# Shaping a nanobody against a Knr4/Smi1-like protein

Our target is a bacterial protein containing a Knr4/Smi1-like domain, and the sequence may cover just one domain. The site combines helices, strands and loops. Every structure and binding effect here is computed rather than measured.

Target: MEISAGNLHFGIDLIPIFEESRKGLVDICYPNYDNPYDKIFHNKLVFQELDNGDLLAIDLEKESYGKVVYLSHDGSDLHGYVMANSFAEFLEEYTKLGCVGGEDWQWEVFTNNHTTPIDSTCENAKKWLELMR

Starting nanobody: EVQLVESGGGVVQPGGSLRLSCAASGSVYHIAAMAWYRQAPGKQRELVALIKHNGDTESADSVKGRFTISRVNAKDTVYLQMNSLRPEDTALYYCYMEMFRNLIKREYWGQGTLVTVSS

Predicted structure:
Amino acid sequence: MEISAGNLHFGIDLIPIFEESRKGLVDICYPNYDNPYDKIFHNKLVFQELDNGDLLAIDLEKESYGKVVYLSHDGSDLHGYVMANSFAEFLEEYTKLGCVGGEDWQWEVFTNNHTTPIDSTCENAKKWLELMR
Amino acid sequence: EVQLVESGGGVVQPGGSLRLSCAASGSVYHIAAMAWYRQAPGKQRELVALIKHNGDTESADSVKGRFTISRVNAKDTVYLQMNSLRPEDTALYYCYMEMFRNLIKREYWGQGTLVTVSS
Repeated sequence: MEISAGNLHFGIDLIPIFEESRKGLVDICYPNYDNPYDKIFHNKLVFQELDNGDLLAIDLEKESYGKVVYLSHDGSDLHGYVMANSFAEFLEEYTKLGCVGGEDWQWEVFTNNHTTPIDSTCENAKKWLELMR
Repeated sequence: EVQLVESGGGVVQPGGSLRLSCAASGSVYHIAAMAWYRQAPGKQRELVALIKHNGDTESADSVKGRFTISRVNAKDTVYLQMNSLRPEDTALYYCYMEMFRNLIKREYWGQGTLVTVSS
């Protein structure tokens, strides 16, 4: 099953392939769990690779299980940022905003200055949706 | 489209030095390794030096102490500094990169740059 939302395409049937390939990526590029940057790549179920190489993932860590998080290939300040508290919430908020795009610069303006997940009711979202009419 | 473009090859006398460079173009991310390989006439392609994602390097025994691989982080560019060159170093030198694309490790090869060591 594939789900499309603007520039994002979610292939649920591809999740097992992404999980196997994610282990290779982590083992080779981000293997050091004691490194804070590398650690964030661990125990993630990647569901989307973005054009810039950043990844969207469902967090599988015990304390944050099920949250949607951003994985930055180049150490952005939004590396590990919680974009939504669940995948269903992510899809809901993202589609309400008109599928603005998955790269951090596209959605970060809807996070109340990096204090919340993506929020389709924030002031910037209201202004954005008014422009899209 | 990712492309690797080598430069710095040429003709040099024994004992001389050259620096090869390889620039990666296009969308490059999650780089597992970059390397230099060489192929002399009539021989198989062989690894010369490799730099891993974490910066660790490896070199073939035949070039240890003479060749050094390095990487410029901001430009996805790799260098091979070649000192104390010998006639047996004459070869076509290829840039090589492994990176994860769509979470799959993929291999990329440059076209090669010729190094000739002769009197």

Numbering is sequential along each chain, without an antibody scheme. The binder starts with Y29 and H30 in CDR1 near target H73, H53 in CDR2 against target C29, and F100, N102 and L103 in CDR3 along target L25, V46 and E49. Every substitution is in the binder, and each trial is compared with the best design so far, the reference.

## Trial 1: Y29N and L103T

Predicted binding is sharply reduced. Y29 had hydrogen-bonded to target E49 and lain against N52, G53 and H73, while L103 covered target F18, S21, V46 and L55. Both replacements are smaller and polar, plausibly giving up too much packing, and no reliable pose emerges.

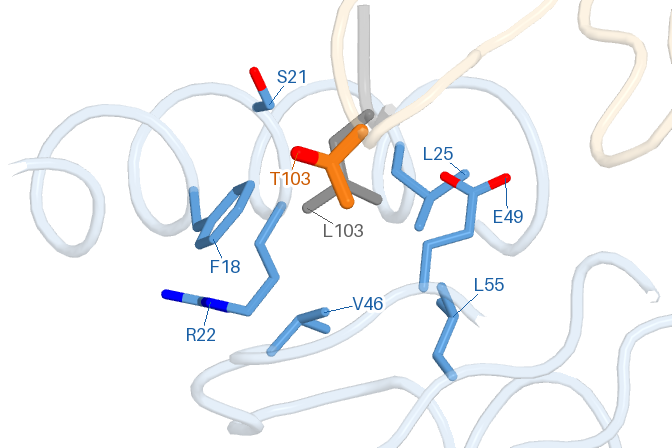
L103T near target F18, S21, V46 and L55, with the old side chain gray, the new one orange and target residues blue. In every panel, a dashed line is a polar contact in that particular model; the description keeps to bonds found in a majority of the models.

## Trial 2: I31M and L103V

The modelled interaction gets much weaker. CDR1 position 31 only grazes target C29 either way. The shorter V103 loses target L55 and the backbone hydrogen bonds to S21 and E49, and binder Y29 stops packing on E49. Position 103 may need more reach.

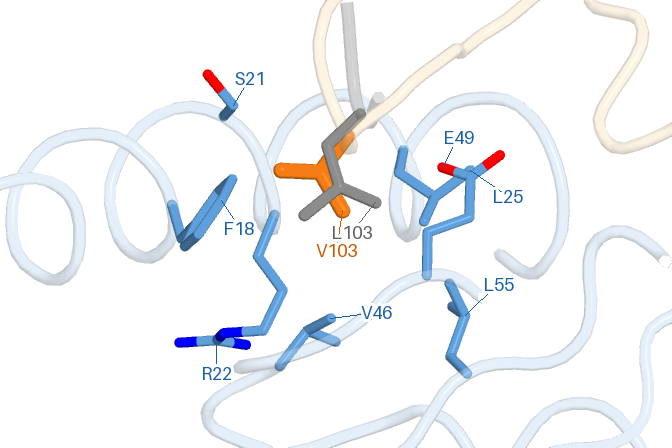
L103V beside target F18, S21, V46 and L55.

## Trial 3: R101S and L103F

This pair is expected to hurt badly. Serine replaces a CDR3 arginine that just brushed target E49, and a ring replaces the leucine against target V46. With no dependable pose, we cannot tell which matters.

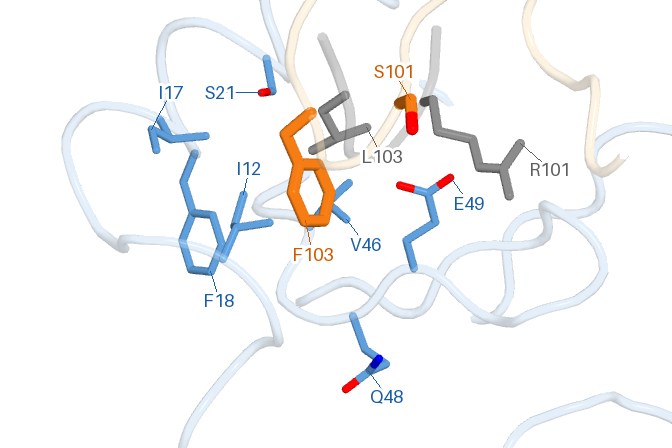
L103F and R101S with target F18, S21, V46 and E49.

## Trial 4: H30I and F100W

These are predicted to impair binding severely, leaving the pose uncertain. Isoleucine cannot make H30's side-chain hydrogen bonds, and H30 had bonded to target Y30 and the G53 backbone. Tryptophan may also crowd F100's place against target G24, L25, I28 and C29.

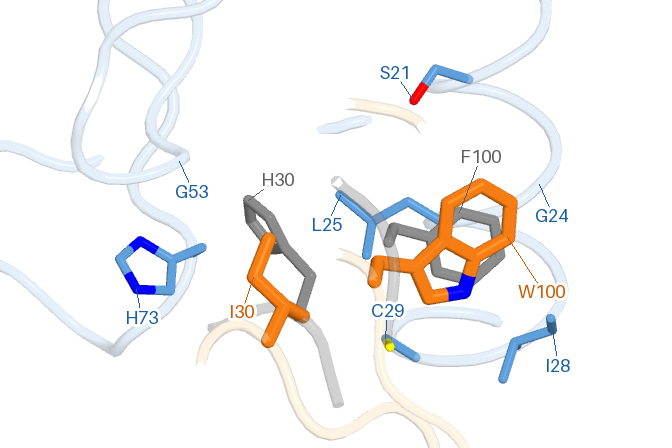
H30I and F100W among target L25, I28, C29 and G53.

## Trial 5: Y29W and H53V

The modelled interaction gets stronger. W29 keeps the hydrogen bond to target E49 and packs on N52, G53 and H73, though no longer on E49. V53 gives up a hydrogen bond to the target C29 backbone and packs on C29 and P31 instead of C29 and Y30. Target L55 passes from binder L103 to H30.

A broader ring and a compact nonpolar side chain may suit these surfaces, but we cannot divide the credit. Both enter the reference.

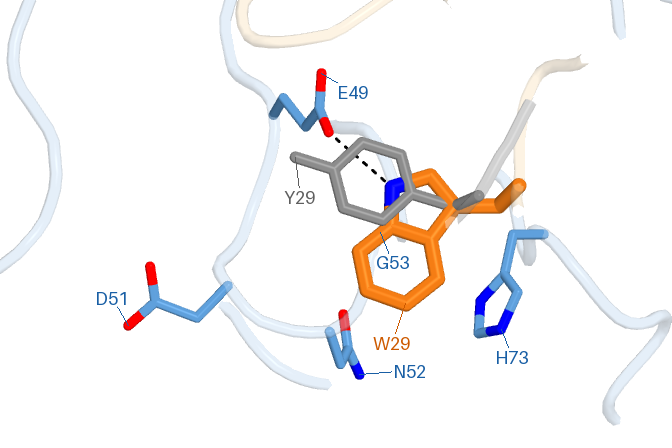
Y29W beside target E49, N52, G53 and H73.

## Trial 6: A32M

Predicted binding is improved, and this single CDR1 substitution is carried forward. Alanine hardly reached target I28 and C29; methionine packs on both and on L25. Binder F100 meanwhile trades target G24, I28 and C29 for V26, V46 and L55. The flexible side chain appears to fill a hydrophobic gap and redirect its neighbor.

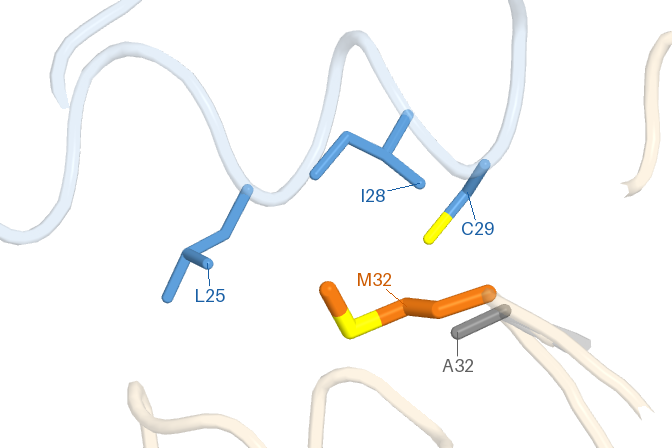
A32M against target L25, I28 and C29.

## Trial 7: R101K and L103F

Predicted binding falls steeply. In this reference, R101 forms a salt bridge with target E49, and L103 lies against target R22, V46, F47 and Q48. Lysine preserves the charge and phenylalanine the hydrophobicity, yet no convincing pose results, and the cause is unclear.

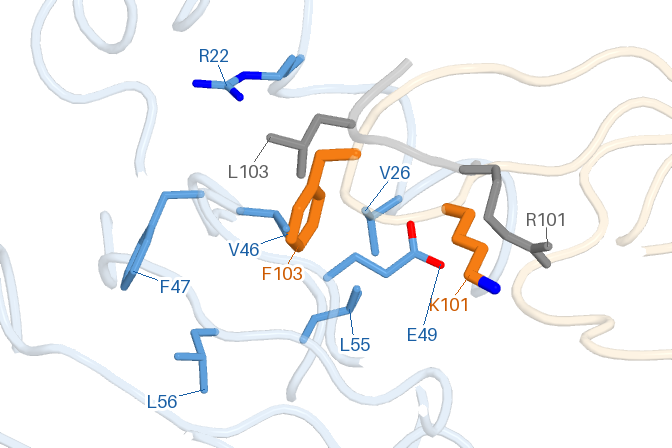
L103F and R101K, overlaid on the earlier design's pose, near target R22, V46, F47 and E49.

## Trial 8: N54S and N102D

Predicted binding is essentially unchanged, so the reference stays. In CDR2, serine touches target P31 as asparagine did. D102 keeps the backbone hydrogen bond to target E49 but brings a like charge close. R101's salt bridge disappears while L103 gains a backbone bond to E49, so the effects may cancel.

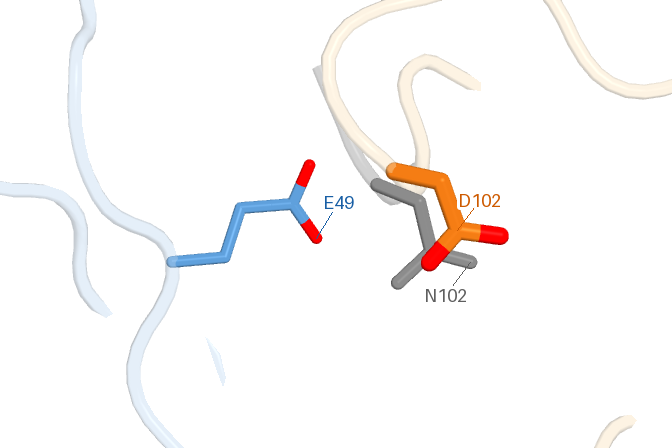
N102D beside target E49.

## Trial 9: F100Y and N102E

The modelled interaction gets far weaker, with no trustworthy pose. Tyrosine adds a hydroxyl where F100 met hydrophobic target L25, V26, V46 and L55, which could be costly. Glutamate might repel target E49, although aspartate was tolerated here.

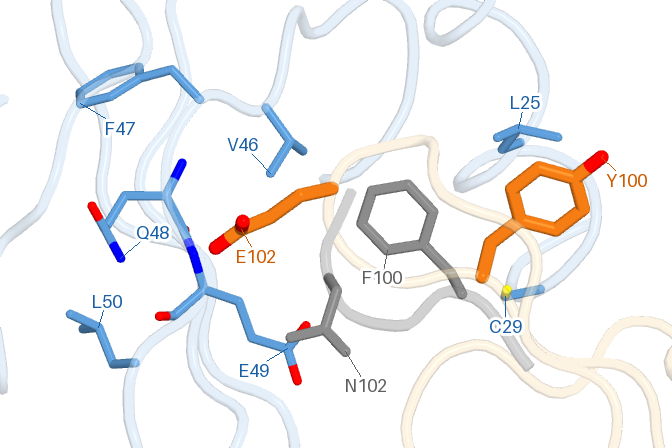
F100Y and N102E, overlaid on the earlier design's pose, near target L25, V46 and E49.

## Trial 10: I104P and K105V

These are expected to hurt greatly, and the pose is unresolved. Both original CDR3 residues merely skim target L25, so contacts explain little. Proline and branched valine may restrict the loop's shape.

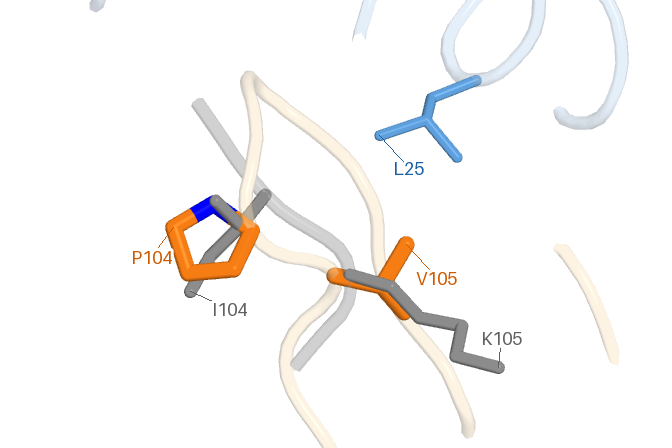
I104P and K105V, overlaid on the earlier design's pose, near target L25.

## Trial 11: F100L and I104S

Predicted binding is greatly reduced. L100 keeps target L25 but loses V26, V46 and L55, and S104 makes no lasting contact. The binder shifts, losing R101's salt bridge while L103 trades target F47 for E49. Leucine may be too small to replace the ring.

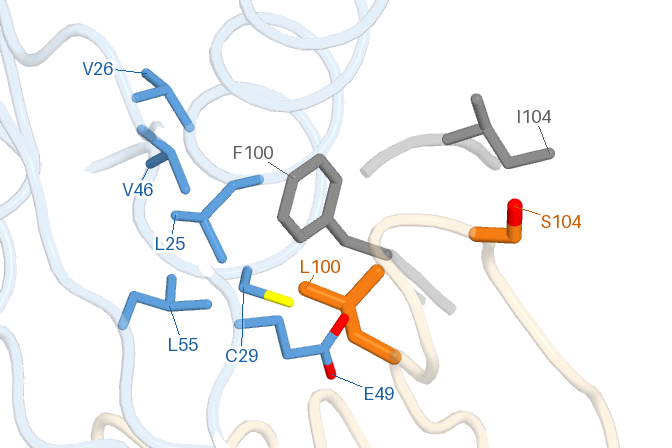
F100L and I104S with target L25, V26, V46 and L55.

## Trial 12: I31V and M32W

This pair is predicted to impair binding heavily. Position 31 remains marginal, and W32 touches target L25, I28 and C29 just as methionine did. Binder L103 loses target R22 and gains a backbone bond to E49. These contacts hardly explain the drop; perhaps the rigid ring fits poorly.

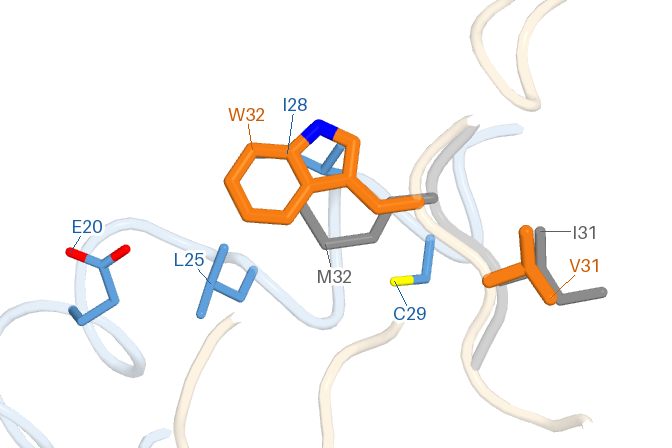
M32W and I31V near target L25, I28 and C29.

## Trial 13: H30F and N54T

The modelled interaction weakens drastically, and the binder cannot be placed with confidence. Phenylalanine keeps a ring but lacks the nitrogens H30 offers for bonding to target Y30 and G53. That is a plausible cause, though threonine also alters the residue against target P31.

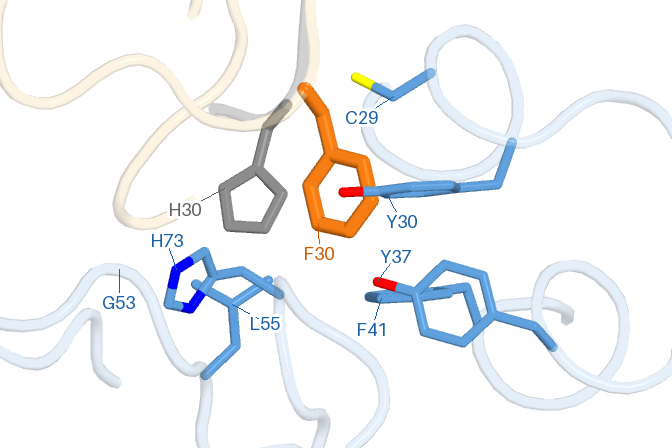
H30F, overlaid on the earlier design's pose, among target Y30, G53, L55 and H73.

## Trial 14: N102S and K105N

Predicted binding drops a long way, with no settled pose. N102 bonded to target E49 through its backbone, which serine shares, and K105 scarcely met target L25. The contacts leave this unexplained.

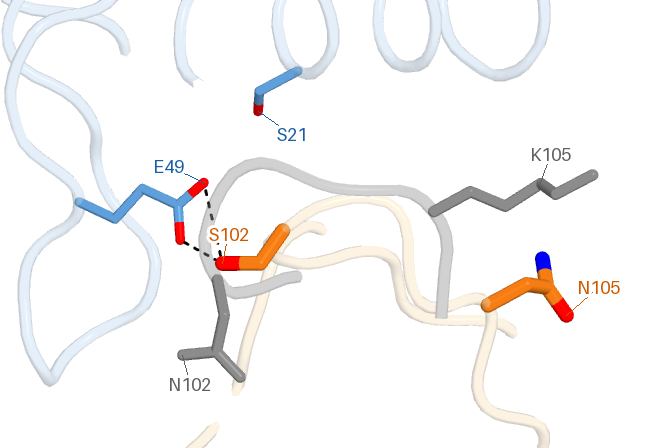
N102S and K105N near target S21 and E49.

## Trial 15: I31L and N102Q

Predicted binding stays about level, and the reference stands. L31 still only brushes target C29, and Q102 retains the bond to target E49. Using the backbone, that bond can survive some side-chain changes.

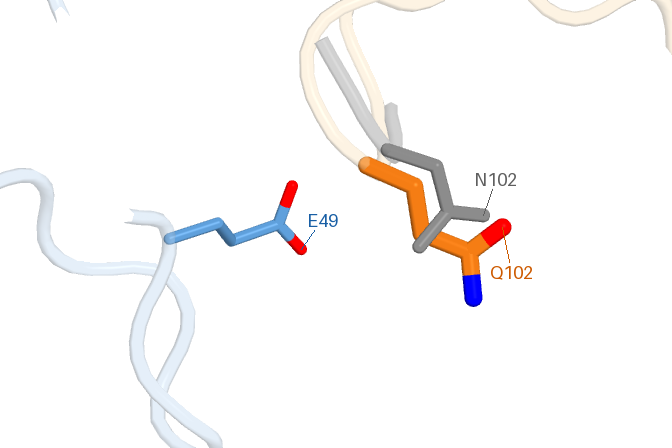
N102Q beside target E49.

## Trial 16: I31W and M32F

These are expected to hurt considerably. W31 adds no real contact, and F32 holds target I28 and C29 but loses L25. Binder F100 picks up target G24, and L103 again loses R22 while gaining a backbone bond to E49. A ring may follow this surface less well than methionine.

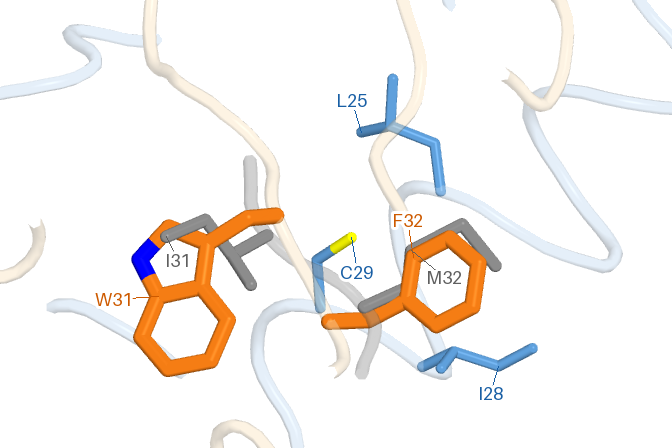
M32F and I31W near target L25, I28 and C29.

## Trial 17: M32I and F100A

The modelled interaction becomes much weaker. I32 packs only on target I28, and A100 makes only glancing contacts. The binder moves: W29 leaves target N52 and H73, and V53 exchanges target P31 for Y37 and D74. Shortening both side chains probably undermines the hydrophobic center.

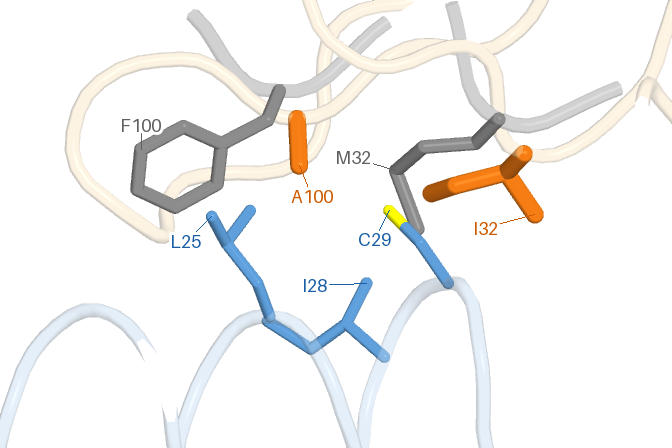
F100A and M32I, with the old binder overlaid on the new pose, near target L25, I28 and C29.

## Trial 18: L103F and I104R

This pair is predicted to improve binding and becomes the reference. F103 keeps target R22, V46, F47 and Q48, and adds packing and a backbone hydrogen bond to E49. R104, like isoleucine, only skims target L25, and R101's salt bridge is lost.

The ring may cover this strand better. However, L103F fared poorly in both trials that replaced R101, so keeping R101 or adding R104 may matter.

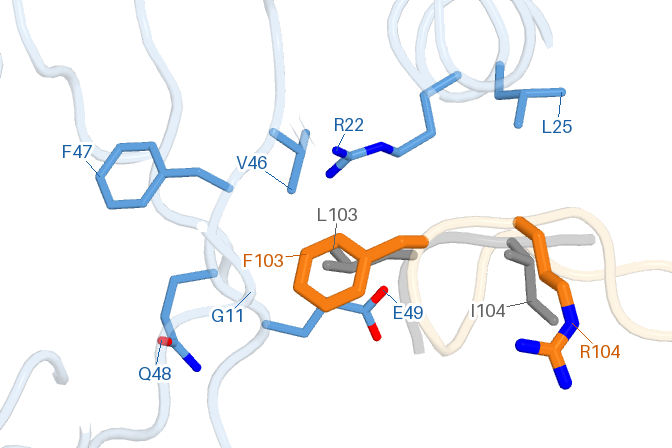
L103F and I104R with target R22, L25, V46, F47, Q48 and E49.

## What this target wants

The best design carries Y29W, A32M, H53V, L103F and I104R. Its modelled interface is confident, and its predicted binding is far stronger than at the start.

Final nanobody: EVQLVESGGGVVQPGGSLRLSCAASGSVWHIMAMAWYRQAPGKQRELVALIKVNGDTESADSVKGRFTISRVNAKDTVYLQMNSLRPEDTALYYCYMEMFRNFRKREYWGQGTLVTVSS

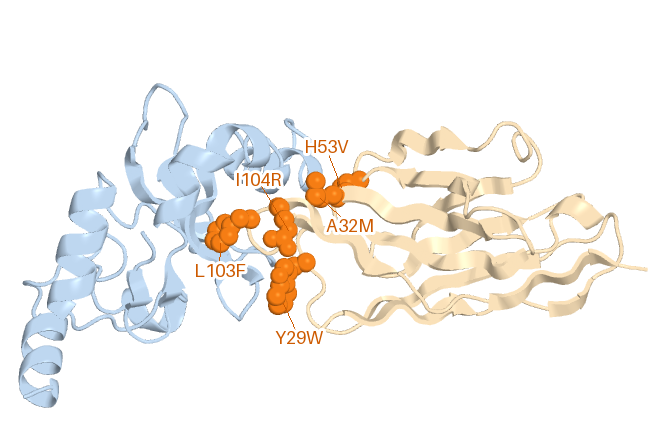
The final complex, with the target pale blue, the binder pale orange and side chains that differ from the start as orange spheres.

The predictions favor a hydrophobic center, with flexible M32 against target L25, I28 and C29, and F100 against target L25 and V46. Beside it, they favor a broad ring at binder position 29 over target N52, G53 and H73, hydrogen-bonding H30 toward target Y30 and G53, and compact V53 by target P31. In CDR3, they favor F103 accompanied by R101 and R104, with the backbones of positions 102 and 103 bonded to target E49.

They argue against shrinking positions 100 or 103, putting rings at 32, replacing H30 with a nonpolar residue, or adding proline at 104. Each warning comes from paired substitutions, so A32M remains the only change whose predicted benefit we see in isolation.